# Side-chain substitutions at a nanobody interface with an N-acetyltransferase

An isoleucine on a β-strand marks the site studied here on the target, an N-acetyltransferase from *Eubacterium*. It offers a nanobody both a backbone to pair with and a hydrophobic side chain to surround. Structures and outcomes alike are computed rather than measured, each effect coming from a comparison of predicted interfaces.

Target sequence: MKGIESDEFIKEYINFLKTESVYKIFIMEKNEQIIAAMFVTMIRKVPKPNKKESYIAYLTNVYTLKEYRNQGVGTKMLSYIKNYLKQNRCENIIVWPSDKAIDWYARNGFKSENEILECEL

Starting nanobody: QVQLVESGGGLVQAGGSLRLSCAASGFTLSFDITGWYRQAPGKEREFVAAIDSFNGSTYYADSVKGRFTISRDNAKNTVYLQMNSLKPEDTAVYYCAVGLKAVGTGRPYPLYWGQGTQVTVSS

Predicted starting complex, target first:
Amino acid sequence: MKGIESDEFIKEYINFLKTESVYKIFIMEKNEQIIAAMFVTMIRKVPKPNKKESYIAYLTNVYTLKEYRNQGVGTKMLSYIKNYLKQNRCENIIVWPSDKAIDWYARNGFKSENEILECEL
Amino acid sequence: QVQLVESGGGLVQAGGSLRLSCAASGFTLSFDITGWYRQAPGKEREFVAAIDSFNGSTYYADSVKGRFTISRDNAKNTVYLQMNSLKPEDTAVYYCAVGLKAVGTGRPYPLYWGQGTQVTVSS
């Protein structure tokens, strides 16, 4: 997220976040500064008879401050998030990665061979 | 907009109990982590307890484990701190806070604070 000169844009962004109920926002803190963030959208699956409530997670807004990149910050965060989601009835995590990030996701257990289909609208 | 209102503070004898409440309004589930912090005169504000309202997980500072219990009433959007076996060193202004999930700690990265409620434990 780029810094901006107007406090009004920052207030608008925070206001957006506080009205959205689907996002869980994870951050990495160092010296009281946010150095990385990841957003998770929880998609609740329709309940079925004889099954407990479950979720699919959509990972977005993955960002690490430039000076903290390539130091394992993202990997540590993702490991924490995977464990959190697993403990909270989340079956899968999906991501729509940039081309540059595909290898990083693969090293972290994401597979590109799947049965997910998309239709451009 | 976002408002956090603490209540339940007061004066109590050592060994006694108090129950603090934090009523929240003006925000949604994106701020799932509610925490209690406290600040004694001349000291830095310190973490006491936190609850993840999505899954009910709780986290405590070592100094209060076994004596304090954090809980939440989702219907009232209120978080409680039950403080038992109070000691004079628990004397502080207690603040509730909400914020973002900080990886590895269980507590919030605070974005909003309440006004605080005084707890005084006399010996």

Numbering is sequential along each chain and follows no antibody scheme. Residues are the nanobody's unless marked as the target's.

The isoleucine, target Ile27, initially pairs with the CDR3 backbone at Lys101 and Val103 and touches Leu100, Ala102 and Tyr109. CDR1 rests against target Lys18, and CDR2 lies near target Tyr84 and Asn88. Each mutant is compared with the template, the best design so far, beginning with this nanobody.

## Thr28Asn and Tyr109Trp

Thr28Asn with Tyr109Trp leaves predicted binding about the same, and the template stands. Tryptophan covers target Ile27, Glu29 and Ile34 as tyrosine does, but loses the hydrogen bond to the backbone of target Glu32. Position 28 stays peripheral. Aromatic coverage may matter more here than that bond.

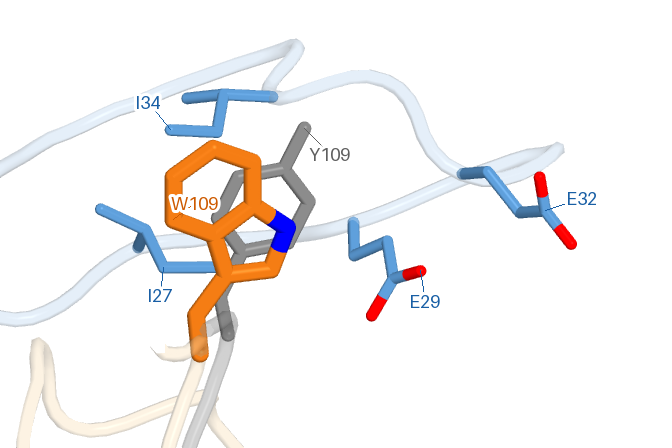
Tyr109Trp, with the old side chain gray, the new one orange, and target Ile27, Glu29, Glu32 and Ile34 blue. Dashes in these pictures mark polar contacts in a single prediction; the text goes by what most predictions agree on, which may be fewer bonds.

## Leu29Ile and Tyr112Trp

The calculation is indifferent to Leu29Ile with Tyr112Trp, so neither is kept. The larger ring at 112 retains target Ile14 and reaches target Lys18, while position 29 makes no lasting contact in either form. Phe31 gains target Val22 and Phe54 loses target Lys24, changes that may offset each other.

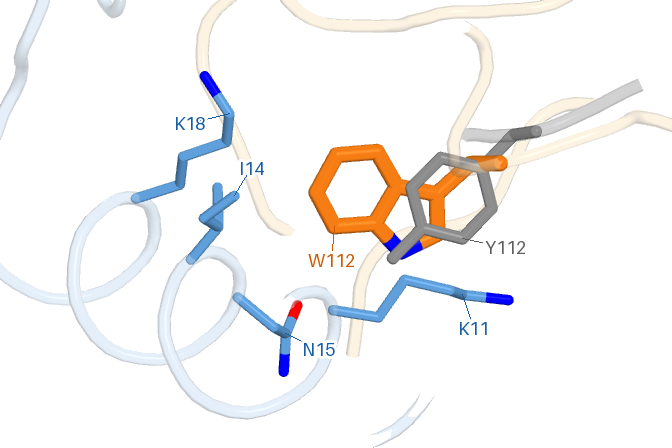
Tyr112Trp beside target Lys11, Ile14, Asn15 and Lys18.

## Phe31Leu, Leu100Ile, Ala102Val and Gly104Asp

Together, Phe31Leu, Leu100Ile, Ala102Val and Gly104Asp have no appreciable predicted effect, and the template is unchanged. Ile100 and Val102 preserve the hydrophobic contacts around target Ile27. Asp104 adds a salt bridge to target Lys76, but Leu31 gives up the contact with target Lys18.

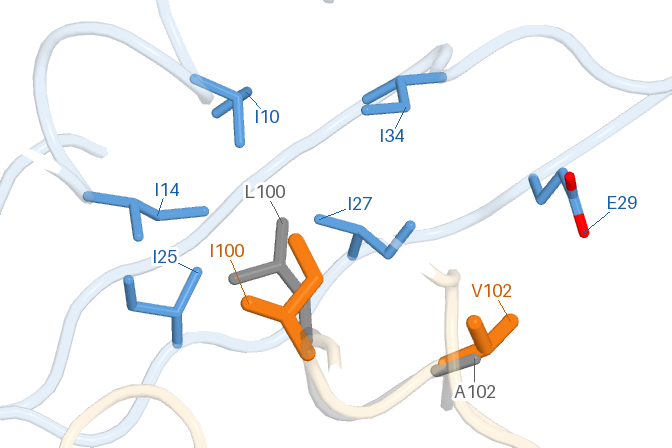
Leu100Ile and Ala102Val near target Ile25, Ile27, Glu29 and Ile34.

## Lys101Phe and Gly104Asn

The mutant carrying Lys101Phe and Gly104Asn is predicted to bind more tightly and becomes the template. Lys101 lies against target Phe26 and Tyr84, whereas phenylalanine meets target Tyr80, keeping the backbone pairing with target Ile27 but losing that with target Ile25. Where glycine only grazes target Tyr80, Asn104 contacts target Met28 and hydrogen-bonds to the backbone of target Glu29. The aromatic contact, the new polar anchor or both could account for the gain.

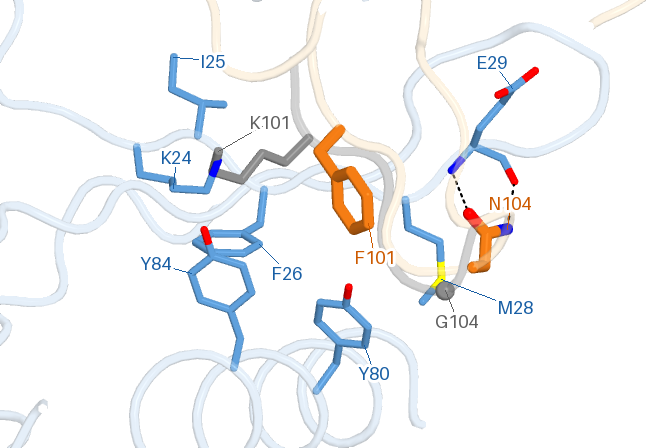
Lys101Phe and Gly104Asn with target Phe26, Met28, Glu29, Tyr80 and Tyr84.

## Leu100Asn and Tyr109Arg

Leu100Asn with Tyr109Arg is predicted to impair binding and is discarded. Asn100 hydrogen-bonds to target Tyr13 but loses leucine's contact with target Ile27. Arg109 keeps most of tyrosine's partners and forms a salt bridge with target Glu29. The nanobody also shifts, breaking the salt bridge from Asp32 to target Lys24. The new polar interactions apparently fail to repay these losses.

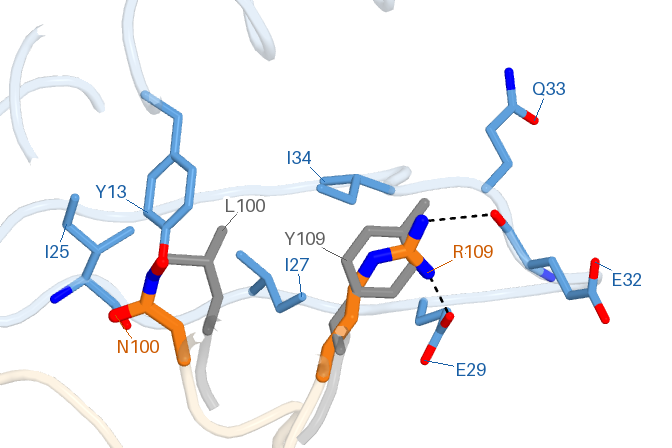
Tyr109Arg and Leu100Asn among target Tyr13, Ile25, Ile27, Glu29 and Ile34.

## Leu29Met, Asp52His, Tyr109Ile and Leu111Pro

The combination of Leu29Met, Asp52His, Tyr109Ile and Leu111Pro is strongly disfavored by the calculation, and the template stays. The mutant cannot be placed reliably on the target, so its contacts are unknown. Plausible costs include the salt bridge from Asp52 to target Lys24, the broad ring at 109, and a backbone constrained by proline where Leu111 touches target Ile14.

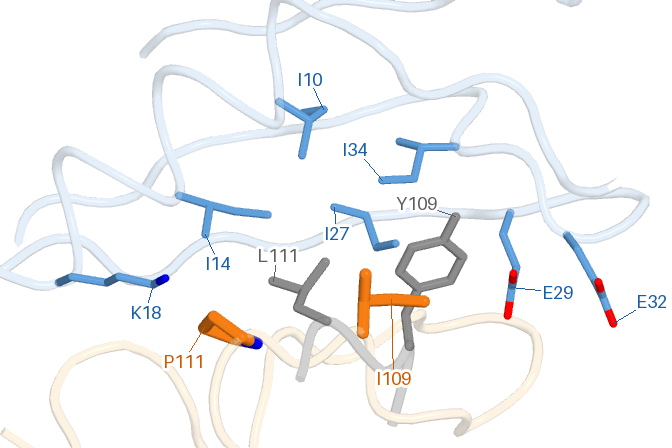
Tyr109Ile and Leu111Pro with target Ile14, Ile27, Glu29 and Ile34.

## Phe101Trp and Val103Tyr

Predicted binding is essentially unchanged by Phe101Trp with Val103Tyr, and neither is carried forward. Trp101 adds a hydrogen bond to target Tyr80, and Tyr103 reaches target Met28 and Met77 while leaving target Phe26. The nanobody shifts and Asp32 loses target Lys24, so the larger rings may simply trade some contacts for others.

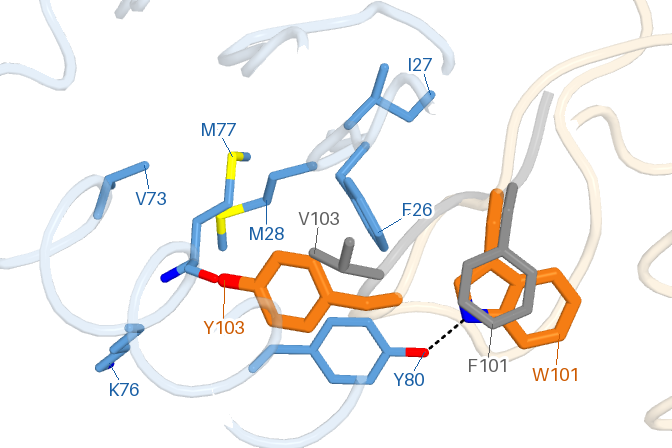
Val103Tyr and Phe101Trp near target Phe26, Ile27, Met28, Met77 and Tyr80.

## Thr34Val, Asn55Thr, Val103Ile and Leu111Tyr

Thr34Val, Asn55Thr, Val103Ile and Leu111Tyr are jointly predicted to improve binding, and all enter the template. Ile103 keeps valine's backbone pairing and its contacts with target Phe26 and Tyr80, and extends to target Met28 and Met77. Thr55 still touches target Tyr84 and Asn88, though without asparagine's hydrogen bond. Tyr111 stays on target Ile14, and Val34 has no stable partner. Isoleucine may fill this hydrophobic patch better than valine or tyrosine, but its contribution is not isolated.

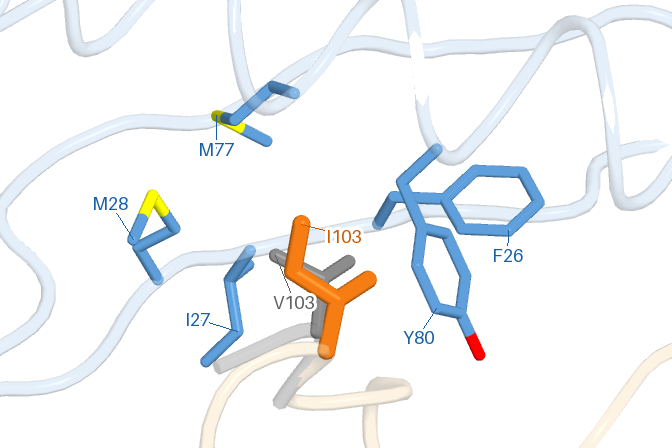
Val103Ile among target Phe26, Ile27, Met28, Met77 and Tyr80.

## Phe54Trp and Tyr111Asp

With Phe54Trp and Tyr111Asp, the nanobody is predicted to bind more weakly, so both are dropped. Trp54 retains phenylalanine's partners and adds target Leu85, while Asp111 keeps target Ile14 and gains a salt bridge to target Lys18. The contacts do not explain the decline. Crowding at 54 or a charge beside a hydrophobic side chain might contribute.

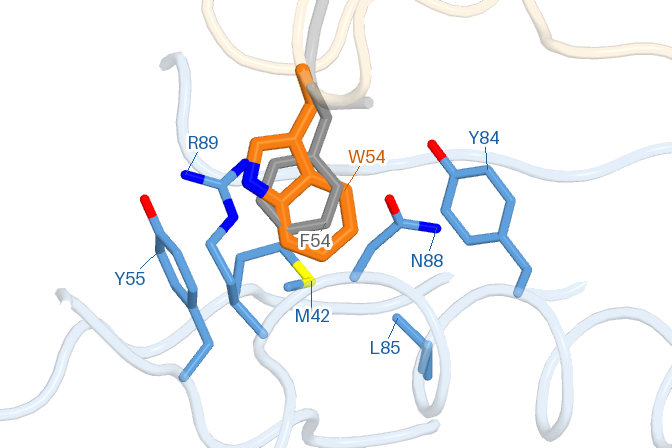
Phe54Trp with target Met42, Tyr55, Tyr84, Leu85, Asn88 and Arg89.

## Phe27Tyr and Phe54Gln

The calculation disfavors Phe27Tyr with Phe54Gln, leaving the template in place. Phe54 nestles among target Met42, Tyr55, Tyr84, Asn88 and Arg89, whereas glutamine merely brushes target Lys24. Either ring at nanobody position 27 scarcely reaches target Lys18, which makes the vacated pocket the likelier cause.

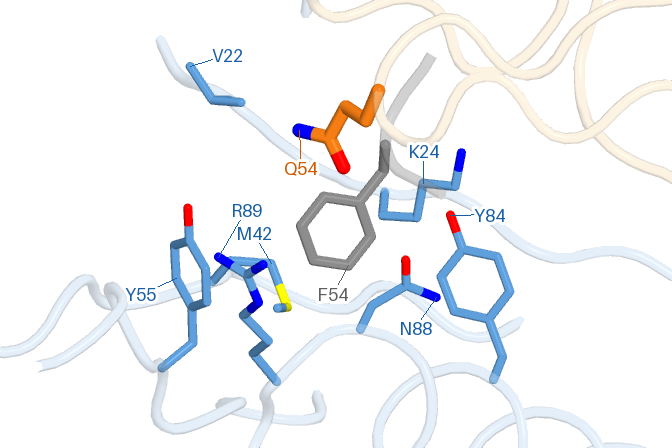
Phe54Gln near target Lys24, Met42, Tyr55, Tyr84, Asn88 and Arg89.

## Thr55Pro and Leu100Ser

Thr55Pro with Leu100Ser is predicted to impair binding severely and is not retained. Ser100 touches target Ile25 but loses target Ile27, as asparagine does, suggesting that small polar groups suit this surface poorly. Pro55 keeps threonine's contacts, yet neighboring Phe54 loses its packing and backbone hydrogen bond with target Arg89. Proline may therefore add a cost by reshaping CDR2.

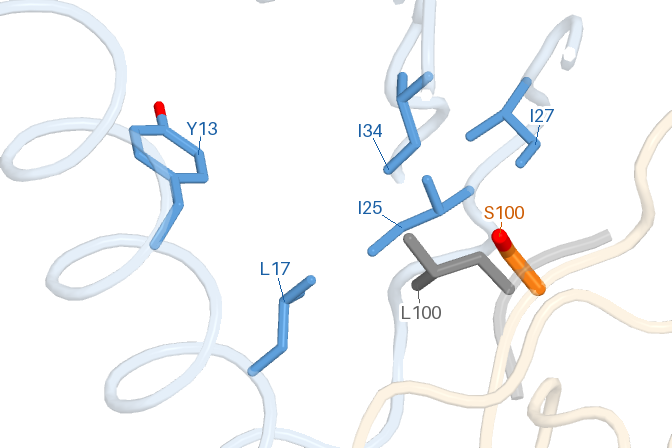
Leu100Ser beside target Tyr13, Leu17, Ile25, Ile27 and Ile34.

## Gly99Val and Pro108Leu

Gly99Val with Pro108Leu is favored by the calculation and gives the new template. Neither position holds a contact with the target before or after. Between them in the loop, however, Ala102 and Thr105 now meet target Glu29, with Thr105 forming a hydrogen bond, while Phe31 and Asp52 lose some packing. Glycine and proline both have unusual backbone preferences, so replacing them plausibly acts through the shape of CDR3.

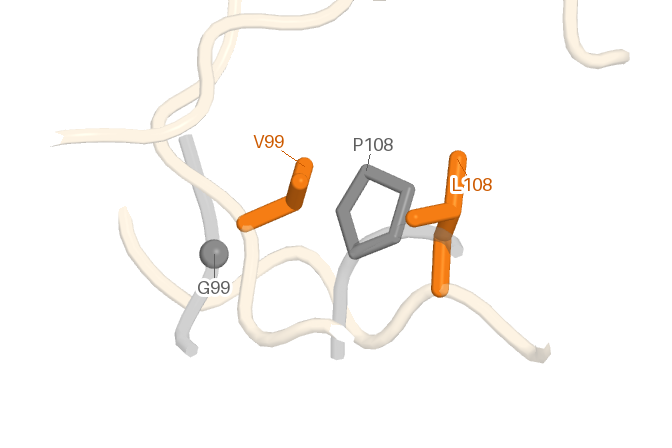
Gly99Val and Pro108Leu, with no target residue near enough to be drawn.

## Phe31Trp, Leu100Val, Phe101Trp and Arg107Asn

The mutant combining Phe31Trp, Leu100Val, Phe101Trp and Arg107Asn is predicted to bind more weakly and is set aside. Trp31 and Val100 keep their predecessors' partners, and position 101 is now marginal with either ring. Asn107 replaces arginine's salt bridges to target Glu29 and Glu32 with a hydrogen bond to the former. Lost charge pairing is a reasonable explanation, although Phe54 also parts from target Arg89.

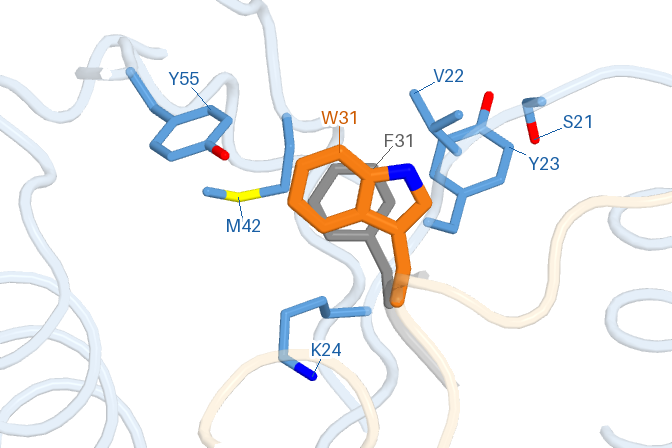
Phe31Trp among target Val22, Lys24, Met42 and Tyr55.

## Ile33Glu and Tyr112Gln

Ile33Glu with Tyr112Gln is neutral in the calculation, so the template remains. Glu33 turns a glancing contact with target Lys24 into a salt bridge, but Phe31 loses its backbone hydrogen bond to that lysine, perhaps cancelling the benefit. Gln112 rests on target Lys18 as tyrosine does, suggesting that this contact needs no ring.

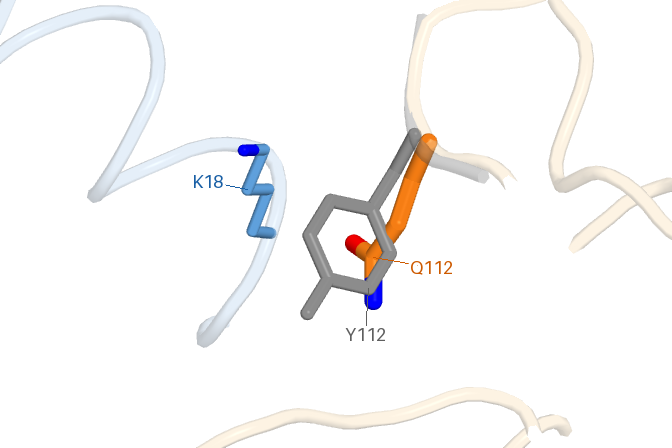
Tyr112Gln beside target Lys18.

## Phe31Ile, Phe54Met, Tyr109Val and Tyr112Trp

Phe31Ile, Phe54Met, Tyr109Val and Tyr112Trp yield a mutant predicted to bind far more weakly, and none is kept. Ile31 loses target Met42 and Tyr55, while Met54 retains only those partners. Val109 holds target Ile27 but no longer reaches target Glu29 or Ile34, and Trp112 leaves target Lys18. Removing several aromatic rings at once probably strips away too much packing.

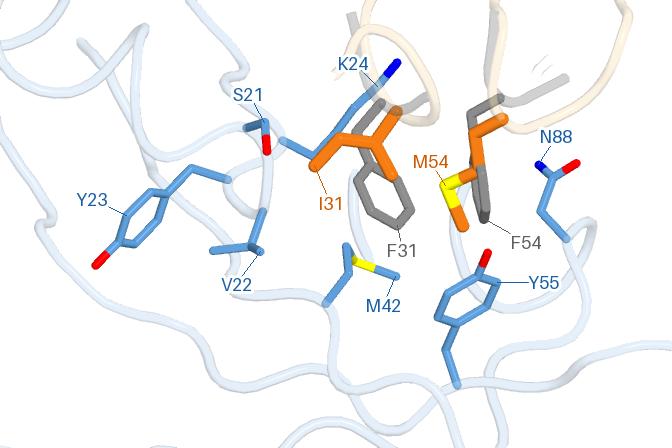
Phe31Ile and Phe54Met near target Val22, Tyr23, Lys24, Met42, Tyr55 and Asn88.

## The resulting design and the site's preferences

The best design carries Thr34Val, Asn55Thr, Gly99Val, Lys101Phe, Val103Ile, Gly104Asn, Pro108Leu and Leu111Tyr. It is predicted to bind far more tightly than the starting nanobody, with moderate confidence in the modelled interface.

Final nanobody: QVQLVESGGGLVQAGGSLRLSCAASGFTLSFDIVGWYRQAPGKEREFVAAIDSFTGSTYYADSVKGRFTISRDNAKNTVYLQMNSLKPEDTAVYYCAVVLFAINTGRLYPYYWGQGTQVTVSS

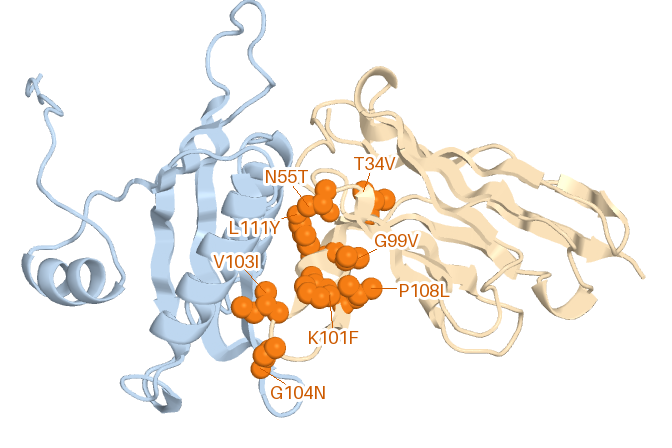
The final complex, with the target pale blue, the nanobody pale orange and the substituted side chains as orange spheres.

Because the substitutions come in groups, preferences at single positions remain inferences. The predictions favor a CDR3 whose backbone pairs with target Ile27 amid hydrophobic side chains: leucine or isoleucine at 100, isoleucine at 103 facing target Met28, Met77 and Tyr80, and an aromatic ring at 109. Alongside these, polar Asn104 and Thr105 and positively charged Arg107 suit the acidic edge formed by target Glu29 and Glu32. Val99 and Leu108 may support the loop indirectly.

Outside CDR3, the predictions favor phenylalanine at 31 and 54 against target Met42 and Tyr55, with Asp52 pairing with target Lys24. They disfavor mutants with small polar residues at 100, nonaromatic residues at 109, replacements for Phe54, or proline at 55 or 111. They also give no support to trading established packing for an extra salt bridge.